Side-chain replacements in a nanobody against a DUF2642 protein

The target is a DUF2642 domain-containing protein from Lactobacillaceae, possibly just one domain of it: MDMEQLKPIEASILQAYELNCVVQLTLSDGRQPSGLIAAVNDHQLLLNQQAGVVNQVALDDVTAIDFLAQSWWQR

The starting binder is a nanobody of 117 residues: QVQLQESGGGLVQAGGSLRLSCKASGISVSSLNVTWYRQAPGKERELVALITPGGFTNTVDSVKGRFTISRDNVQNTVYLEMNNLKPEDTAVYYCNAIDVIEVENYWGQGTQVTVSS

Predicted starting complex, target first:
């Protein structure tokens, strides 16, 4: 991910990834998956969800990101 | 071609221990986010523990203190050490690997763990 031209939401995604924070994403279709960001590049991320799902999310679909308290293991 | 092979499952008495292995081929485990999931009969698959390339580890509350995830880069293997096993730990255990560079994921075939009361 290119640091020179990061949008605010992309910077928050990278921060959550680097800090191993559990997040809730808001997607353009209204879904709100939660989990740990396991990988991210310029186009997409993979989200490890507690419900045994690996979710592939296009970065352009992410309209908001919320950092969840502490960790996914508390939910 | 990337492949994951789980092993180490079996039948064990409650209170016993097992160590599961997830051996990777075709890719180095040092570049993988590796996650153990489990699925009991009739239930949804659930996340159990994970380890990141940077060495961050975590486990879900129901197994915290009993299960430990670790990585051996020489053997190209991720382990799940399971202690003080309970009947509710009975499940098929799967490893999932995410290549953090290519943003791709892979699944193993699963290994059965059965804990008798």
């Amino acid at each position: 991910m290119d640091m020179e031209q990061l949008k605010p939401i992309e910077a928050s995604i990278l921060q959550a990834y680097e800090l191993n924070c559990v997040v809730q994403l808001t997607l353009s279709d209204g879904r709100q998956p939660s989990g740990l960001i396991a990988a991210v590049n310029d186009h997409q991320l993979l989200l490890n969800q507690q419900a045994g799902v690996v979710n592939q999310v296009a970065l352009d679909d992410v309209t908001a990101i919320d950092f969840l308290a502490q960790s996914w293991w508390q939910r | 071609q990337v492949q994951l092979q789980e092993s180490g499952g079996g039948l064990v008495q409650a209170g016993g221990s097992l160590r599961l292995s997830c051996k990777a081929s075709g890719i180095s485990v040092s570049s993988l986010n590796v996650t153990w999931y489990r699925q009991a009969p009739g239930k949804e698959r659930e996340l159990v523990a994970l380890i990141t390339p940077g060495g961050f580890t975590n486990t879900v509350d129901s197994v915290k203190g009993r299960f430990t995830i670790s990585r051996d880069n020489v053997q190209n293997t991720v382990y799940l050490e399971m202690n003080n096993l309970k009947p509710e730990d009975t499940a098929v255990y799967y490893c999932n690997a995410i290549d953090v560079i290519e943003v791709e994921n892979y699944w193993g075939q699963g290994t059965q763990v059965t804990v008798s009361s």

The site centres on target strands bearing Leu36, Ala38, Ala39, Leu46, Asn48 and Val54. The binder's CDR3 lies against these strands, its CDR2 reaches target Asn20 and Trp73, and its framework residues Tyr37 and Leu47 hydrogen-bond to target Asn48 and Gln50, respectively. Numbering runs sequentially along each chain, not by an antibody scheme.

Nothing here was measured in a lab: both the structures and the effects on binding are computed. Each mutant is made from the best design so far, the baseline, and compared with it.

With N58S, the binder is predicted to bind about as before. Its Asn58, in CDR2, rests against target Trp73, whereas the shorter serine only grazes Trp72. That packing seems dispensable here, and the baseline stays.

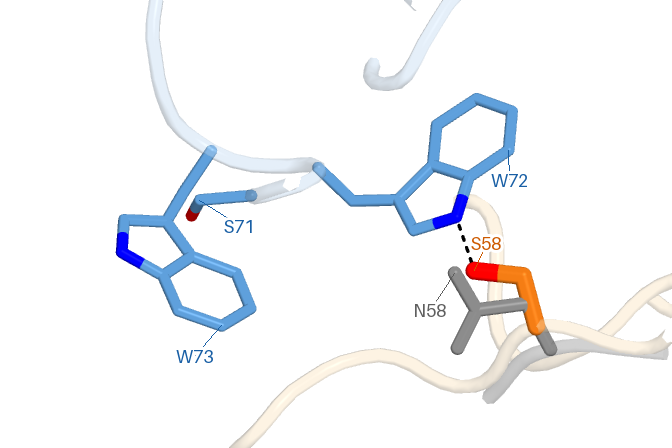
N58S near target Ser71, Trp72 and Trp73, with the old side chain gray, the new one orange and the target's residues blue. Throughout, dashed lines are the polar contacts of just the one model drawn; the text goes by what most predictions agree on, which may be fewer bonds.

The V100R mutant's affinity is estimated to be lower than the baseline's. Binder Val100, in CDR3, touches target Ala39; with arginine, no reliable pose emerges. A long, charged side chain may suit this small nonpolar contact poorly. We keep valine.

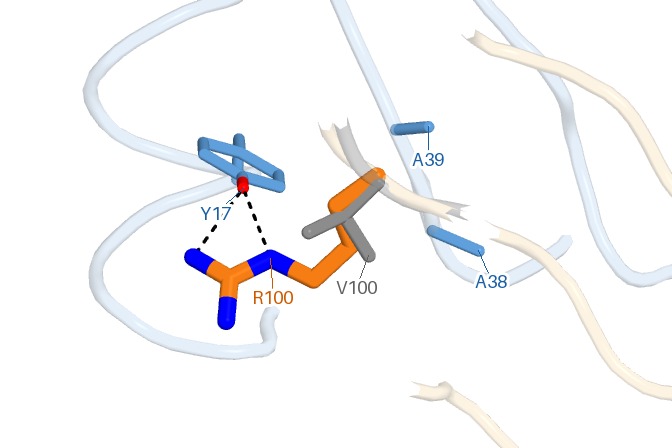
V100R beside target Tyr17, Ala38 and Ala39.

From the model, V29P/D99S/V103F likely enhances binding, and it becomes the baseline. In CDR3, binder Phe103 keeps the valine's contacts with target Ala39, Asn41, Gln44 and Leu46 and extends to Val40 and Leu45. Neither Pro29 in CDR1 nor Ser99 in CDR3 steadily touches the target, though the old Asp99 brushed Ala39. New hydrogen bonds join binder Asn33 to the target's Ala38 backbone, binder Thr35 to target Asn48, and the backbones of binder Asp61 and target Trp73. The ring's broader packing is a plausible contributor, but the replacements cannot be credited separately.

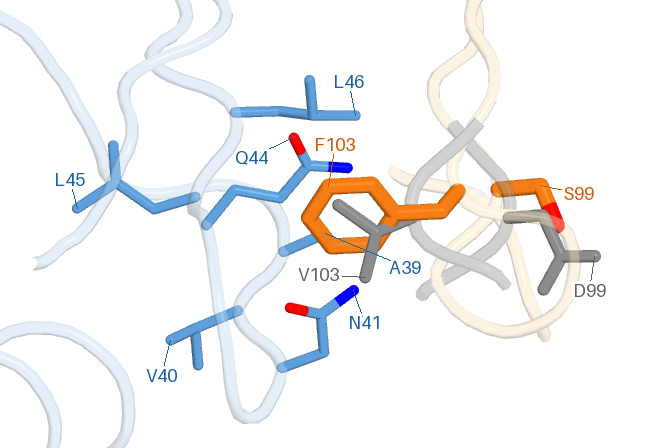
V103F and D99S with target Ala39, Val40, Asn41, Gln44, Leu45 and Leu46.

T35S makes the binder stick less tightly in the prediction, so it is dropped. Serine at this CDR1 position still hydrogen-bonds to target Asn48, so the contacts don't explain the loss. Perhaps threonine's methyl group helps orient the hydroxyl.

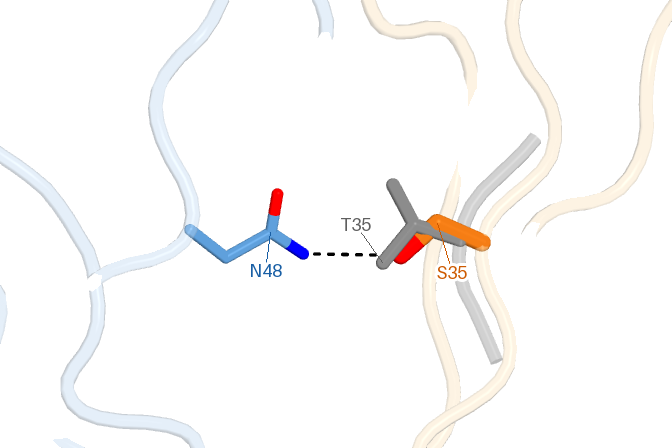
T35S beside target Asn48.

With T35K, the binder is expected to bind far less readily, and Thr35 stays. The model cannot place this mutant with confidence. Lysine is probably too long for a spot where a short side chain already reaches target Asn48.

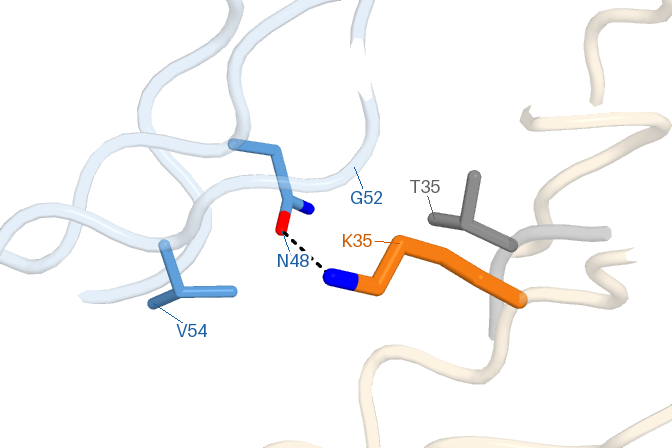
T35K with target Asn48, Gly52 and Val54.

For T59S/I98T, estimated affinity falls below the baseline's, and neither replacement is kept. Binder residue 59, in CDR2, only skims target Trp73 either way. In CDR3, Ile98 lies against target Ala38, Leu46, Asn48 and Val54, while threonine retains just Ala38 and Leu46. A smaller, more polar residue on this largely hydrophobic patch is the likelier culprit, though it is not tested alone.

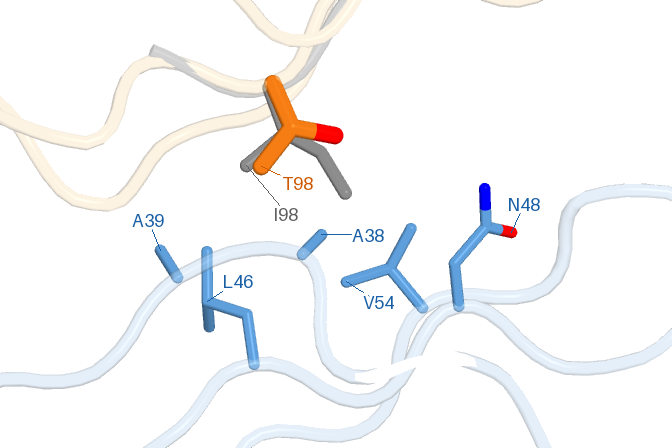
I98T against target Ala38, Ala39, Leu46, Asn48 and Val54.

The model suggests that V100L/F103L/N105S greatly diminishes binding, so the baseline holds. These CDR3 replacements alter the contact with target Ala39, the broad packing from Ala39 to Leu46, and the contact with Val54, respectively. With no dependable pose to inspect, we cannot apportion the damage.

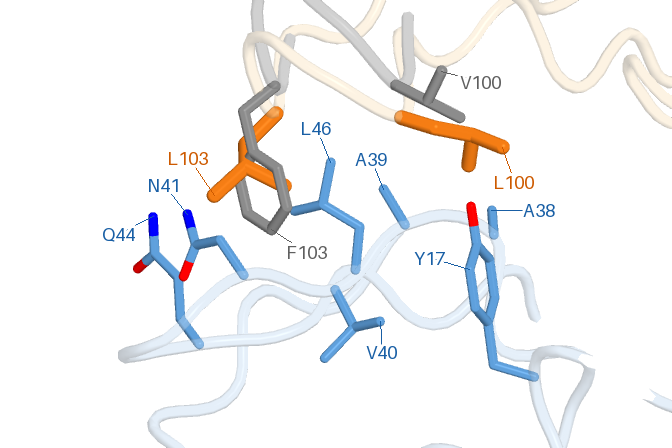
F103L and V100L, with the mutant laid onto the earlier design's pose, near target Tyr17, Ala38, Ala39, Val40, Asn41, Gln44 and Leu46.

F56Y/N96M/F103R gives a binder predicted to stick much less tightly, and it is set aside. The pose changes. Binder residue 56, in CDR2, leaves target Asn20 for Cys21, Phe67, Leu68 and Ala69. In CDR3, residue 96 trades glancing contacts with target Asn48 and Val54 for equally faint ones with Met3, Ala11 and Gln15, and Arg103 merely brushes target Pro8. Together, the replacements apparently disfavor the original fit.

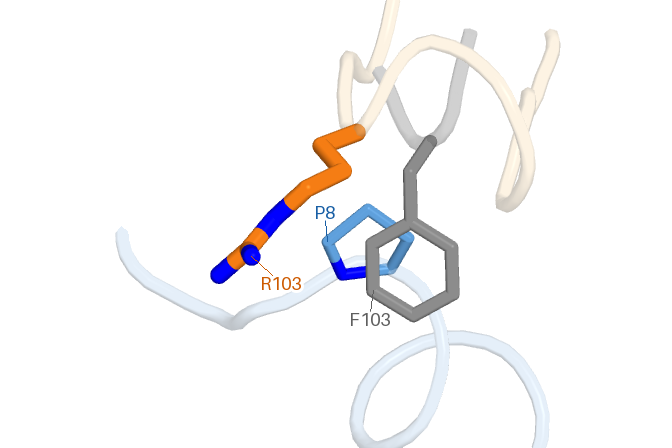
F103R near target Pro8, with the old binder laid onto the new pose.

With G54R, the binder is predicted to bind more readily, and this becomes the baseline. Its Gly54, in CDR2, has no lasting contact with the target. Arginine reaches Glu18 on a target helix, forming a salt bridge and a hydrogen bond to its backbone. Its length and positive charge seem well matched to this acidic neighbour, and here the gain belongs to a single replacement.

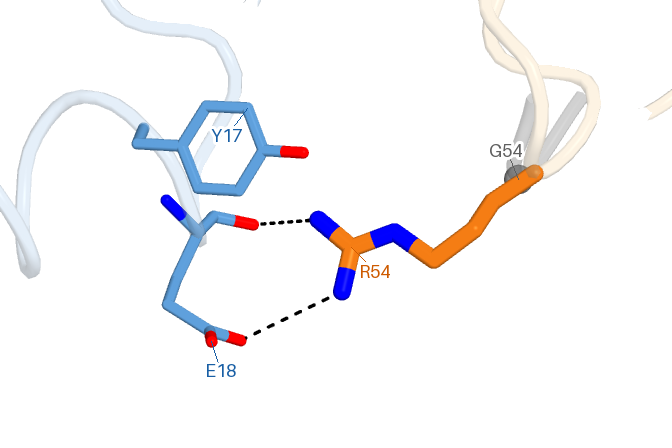
G54R with target Tyr17 and Glu18.

The affinity of N33L/T35G/N96G is estimated to be far below the baseline's, and it is discarded. No convincing pose is found. Leucine and glycine cannot supply the side-chain hydrogen bonding that binder Asn33 and Thr35 offer the target's Ala38 backbone and Asn48, while binder Asn96 only grazed target Val54. Stripping the polar groups from CDR1 is a reasonable suspect, though the glycines might also loosen the fold.

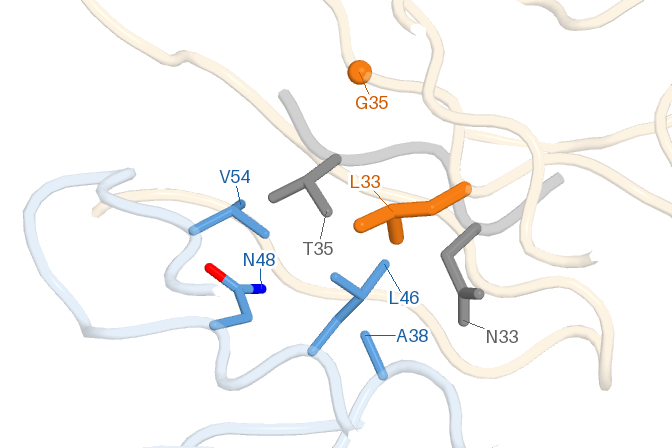
N33L and T35G with target Ala38, Leu46, Asn48 and Val54.

By the model's account, F56H likely weakens binding severely, so phenylalanine stays. It lies against target Asn20, which the smaller, more polar histidine hardly reaches. Farther off, binder Val60 loses target Arg75, and binder Asp61 loses both Gln74 and its backbone bond to Trp73. The phenyl ring may help seat this whole side of the binder.

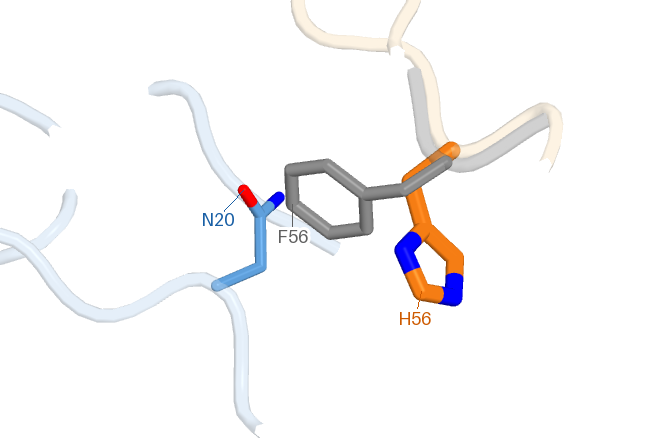
F56H beside target Asn20.

N58I/V100R leaves the binder sticking much less tightly in the calculation, and it is not adopted. Binder Asn58 and Val100 had rested on target Trp73 and Ala39; the mutant has no trustworthy pose. Arg100 was unfavorable alone in an earlier baseline, so it probably contributes, while the effect of Ile58 remains unknown.

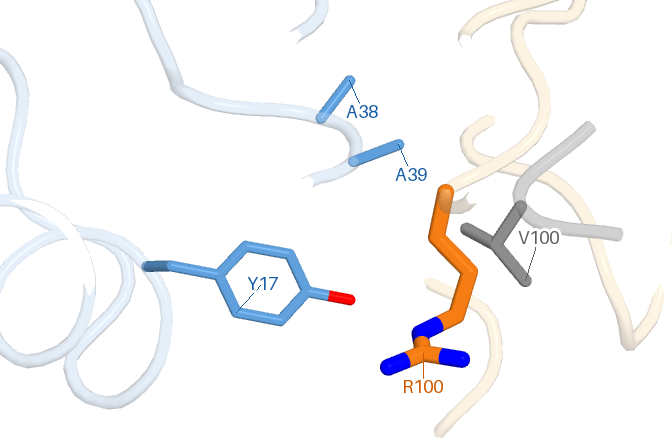
V100R, with the mutant laid onto the earlier design's pose, near target Tyr17, Ala38 and Ala39.

With E104Y, the binder is expected to bind much as before, and the baseline is unchanged. Glutamate and tyrosine alike only skim target Leu46, so this CDR3 position seems peripheral. Binder Tyr37 loses its contact with target Ala51 at no evident cost.

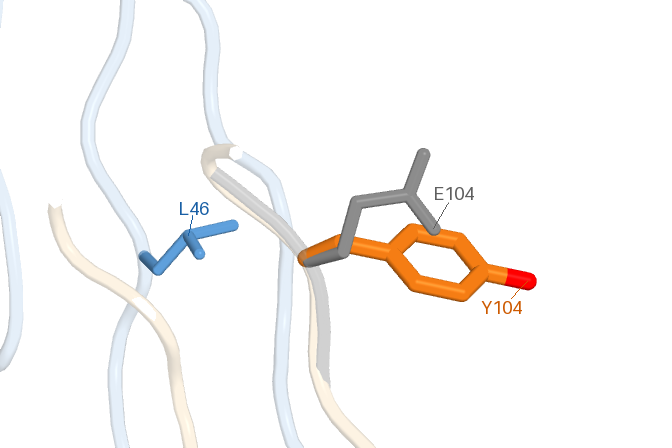
E104Y near target Leu46.

The N33E/T57I/I101T mutant has lower estimated affinity than the baseline and is not carried forward. Binder Glu33 still lies against target Ala38, but hydrogen-bonds to target Asn48 instead of the Ala38 backbone. Binder residues 57 in CDR2 and 101 in CDR3 make no steady contact before or after. The framework loses ground, however: Tyr37 gives up its bond to the target's Gln49 backbone, and Leu47 its backbone bond to target Gln50 and its packing against Trp72. Which replacement causes this is unclear.

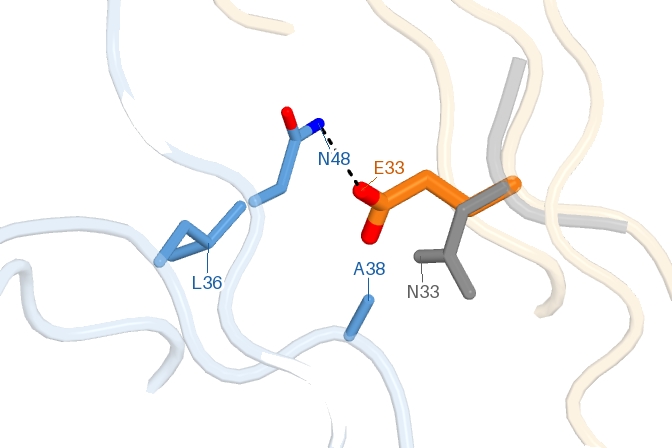
N33E with target Leu36, Ala38 and Asn48.

According to the model, N33E/F103A likely enhances binding greatly, and it becomes the baseline. Binder Glu33 again touches target Ala38 and bonds to Asn48, whose amide can donate to a carboxylate, while binder Thr35 and Tyr37 let go of Asn48. Binder Ala103 gives up most of the ring's contacts and sits against target Leu46 and Gln56. Binder Tyr37 switches its backbone partner from target Gln49 to Ala51, and binder Arg54 adds packing against target Tyr17 and a bond to Asn20. Removing bulk at 103 may let the binder settle differently. Yet Glu33 has now appeared in both a loss and a gain, and Ala103 is never tested alone, so the credit goes to the pair.

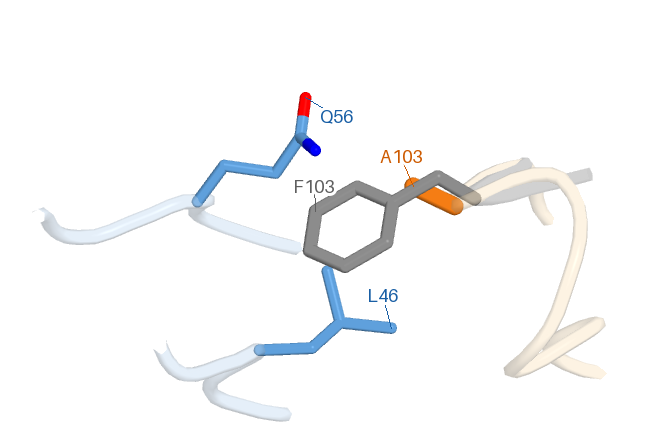
F103A with target Leu46 and Gln56, with the old binder laid onto the new pose.

F56L/I98L/N105F is predicted to make the binder stick far less tightly, and it is rejected. Binder Leu56 still meets target Asn20, and Leu98 still meets target Asn48 and Val54. Binder Phe105 adds packing against target Asn48 and Val53 but cannot make asparagine's hydrogen bond to the Gly52 backbone. Binder Arg54 loses its bond to target Asn20, Val60 its contact with target Arg75, and Asp61 its backbone bond to target Trp73. The latter two losses echo F56H, hinting that residue 56 is involved again.

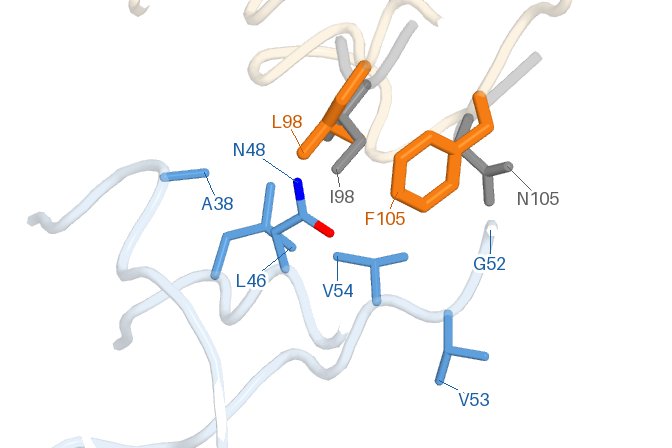
N105F and I98L with target Ala38, Leu46, Asn48, Gly52, Val53 and Val54.

The best design overall is therefore the N33E/F103A mutant, which differs from the start by V29P/N33E/G54R/D99S/V103A. Its interface is modelled with confidence, and its predicted binding is far better than the start's: QVQLQESGGGLVQAGGSLRLSCKASGISPSSLEVTWYRQAPGKERELVALITPRGFTNTVDSVKGRFTISRDNVQNTVYLEMNNLKPEDTAVYYCNAISVIEAENYWGQGTQVTVSS

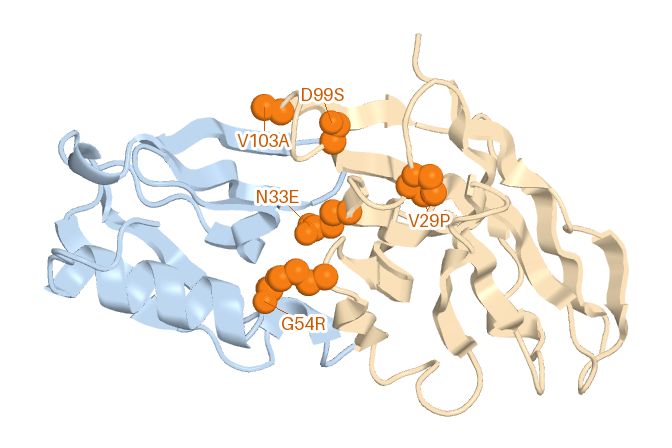
The final complex, with the target pale blue, the binder pale orange and the side chains that differ from the start as orange spheres.

For this target, the predictions favor a binder with arginine at 54 to pair with target Glu18, and phenylalanine at 56 against target Asn20. On the strands, they favor compact hydrophobic residues: Ile98 against target Asn48 and Val54, and Val100 against Ala38 and Ala39. Binder Glu33, bonded to target Asn48, does well together with a small Ala103 beside target Leu46 and Gln56, so the widest packing at 103 is not necessarily best. Threonine is the preferred residue tried at 35, although its bond to Asn48 is absent from the final model.

The polar anchors worth preserving include binder Tyr37 and Asn105, bonded to the target backbone at Ala51 and Gly52, and framework Asp61 and Ser62, paired with the target's tail from Trp73 to Arg75. Serine at 58 and tyrosine at 104 appear tolerated. The predictions argue against lysine or serine at 35, arginine at 100 and histidine at 56 and, less certainly, against removing the polar side chains at 33, 35 and 105 or making 98 smaller and polar.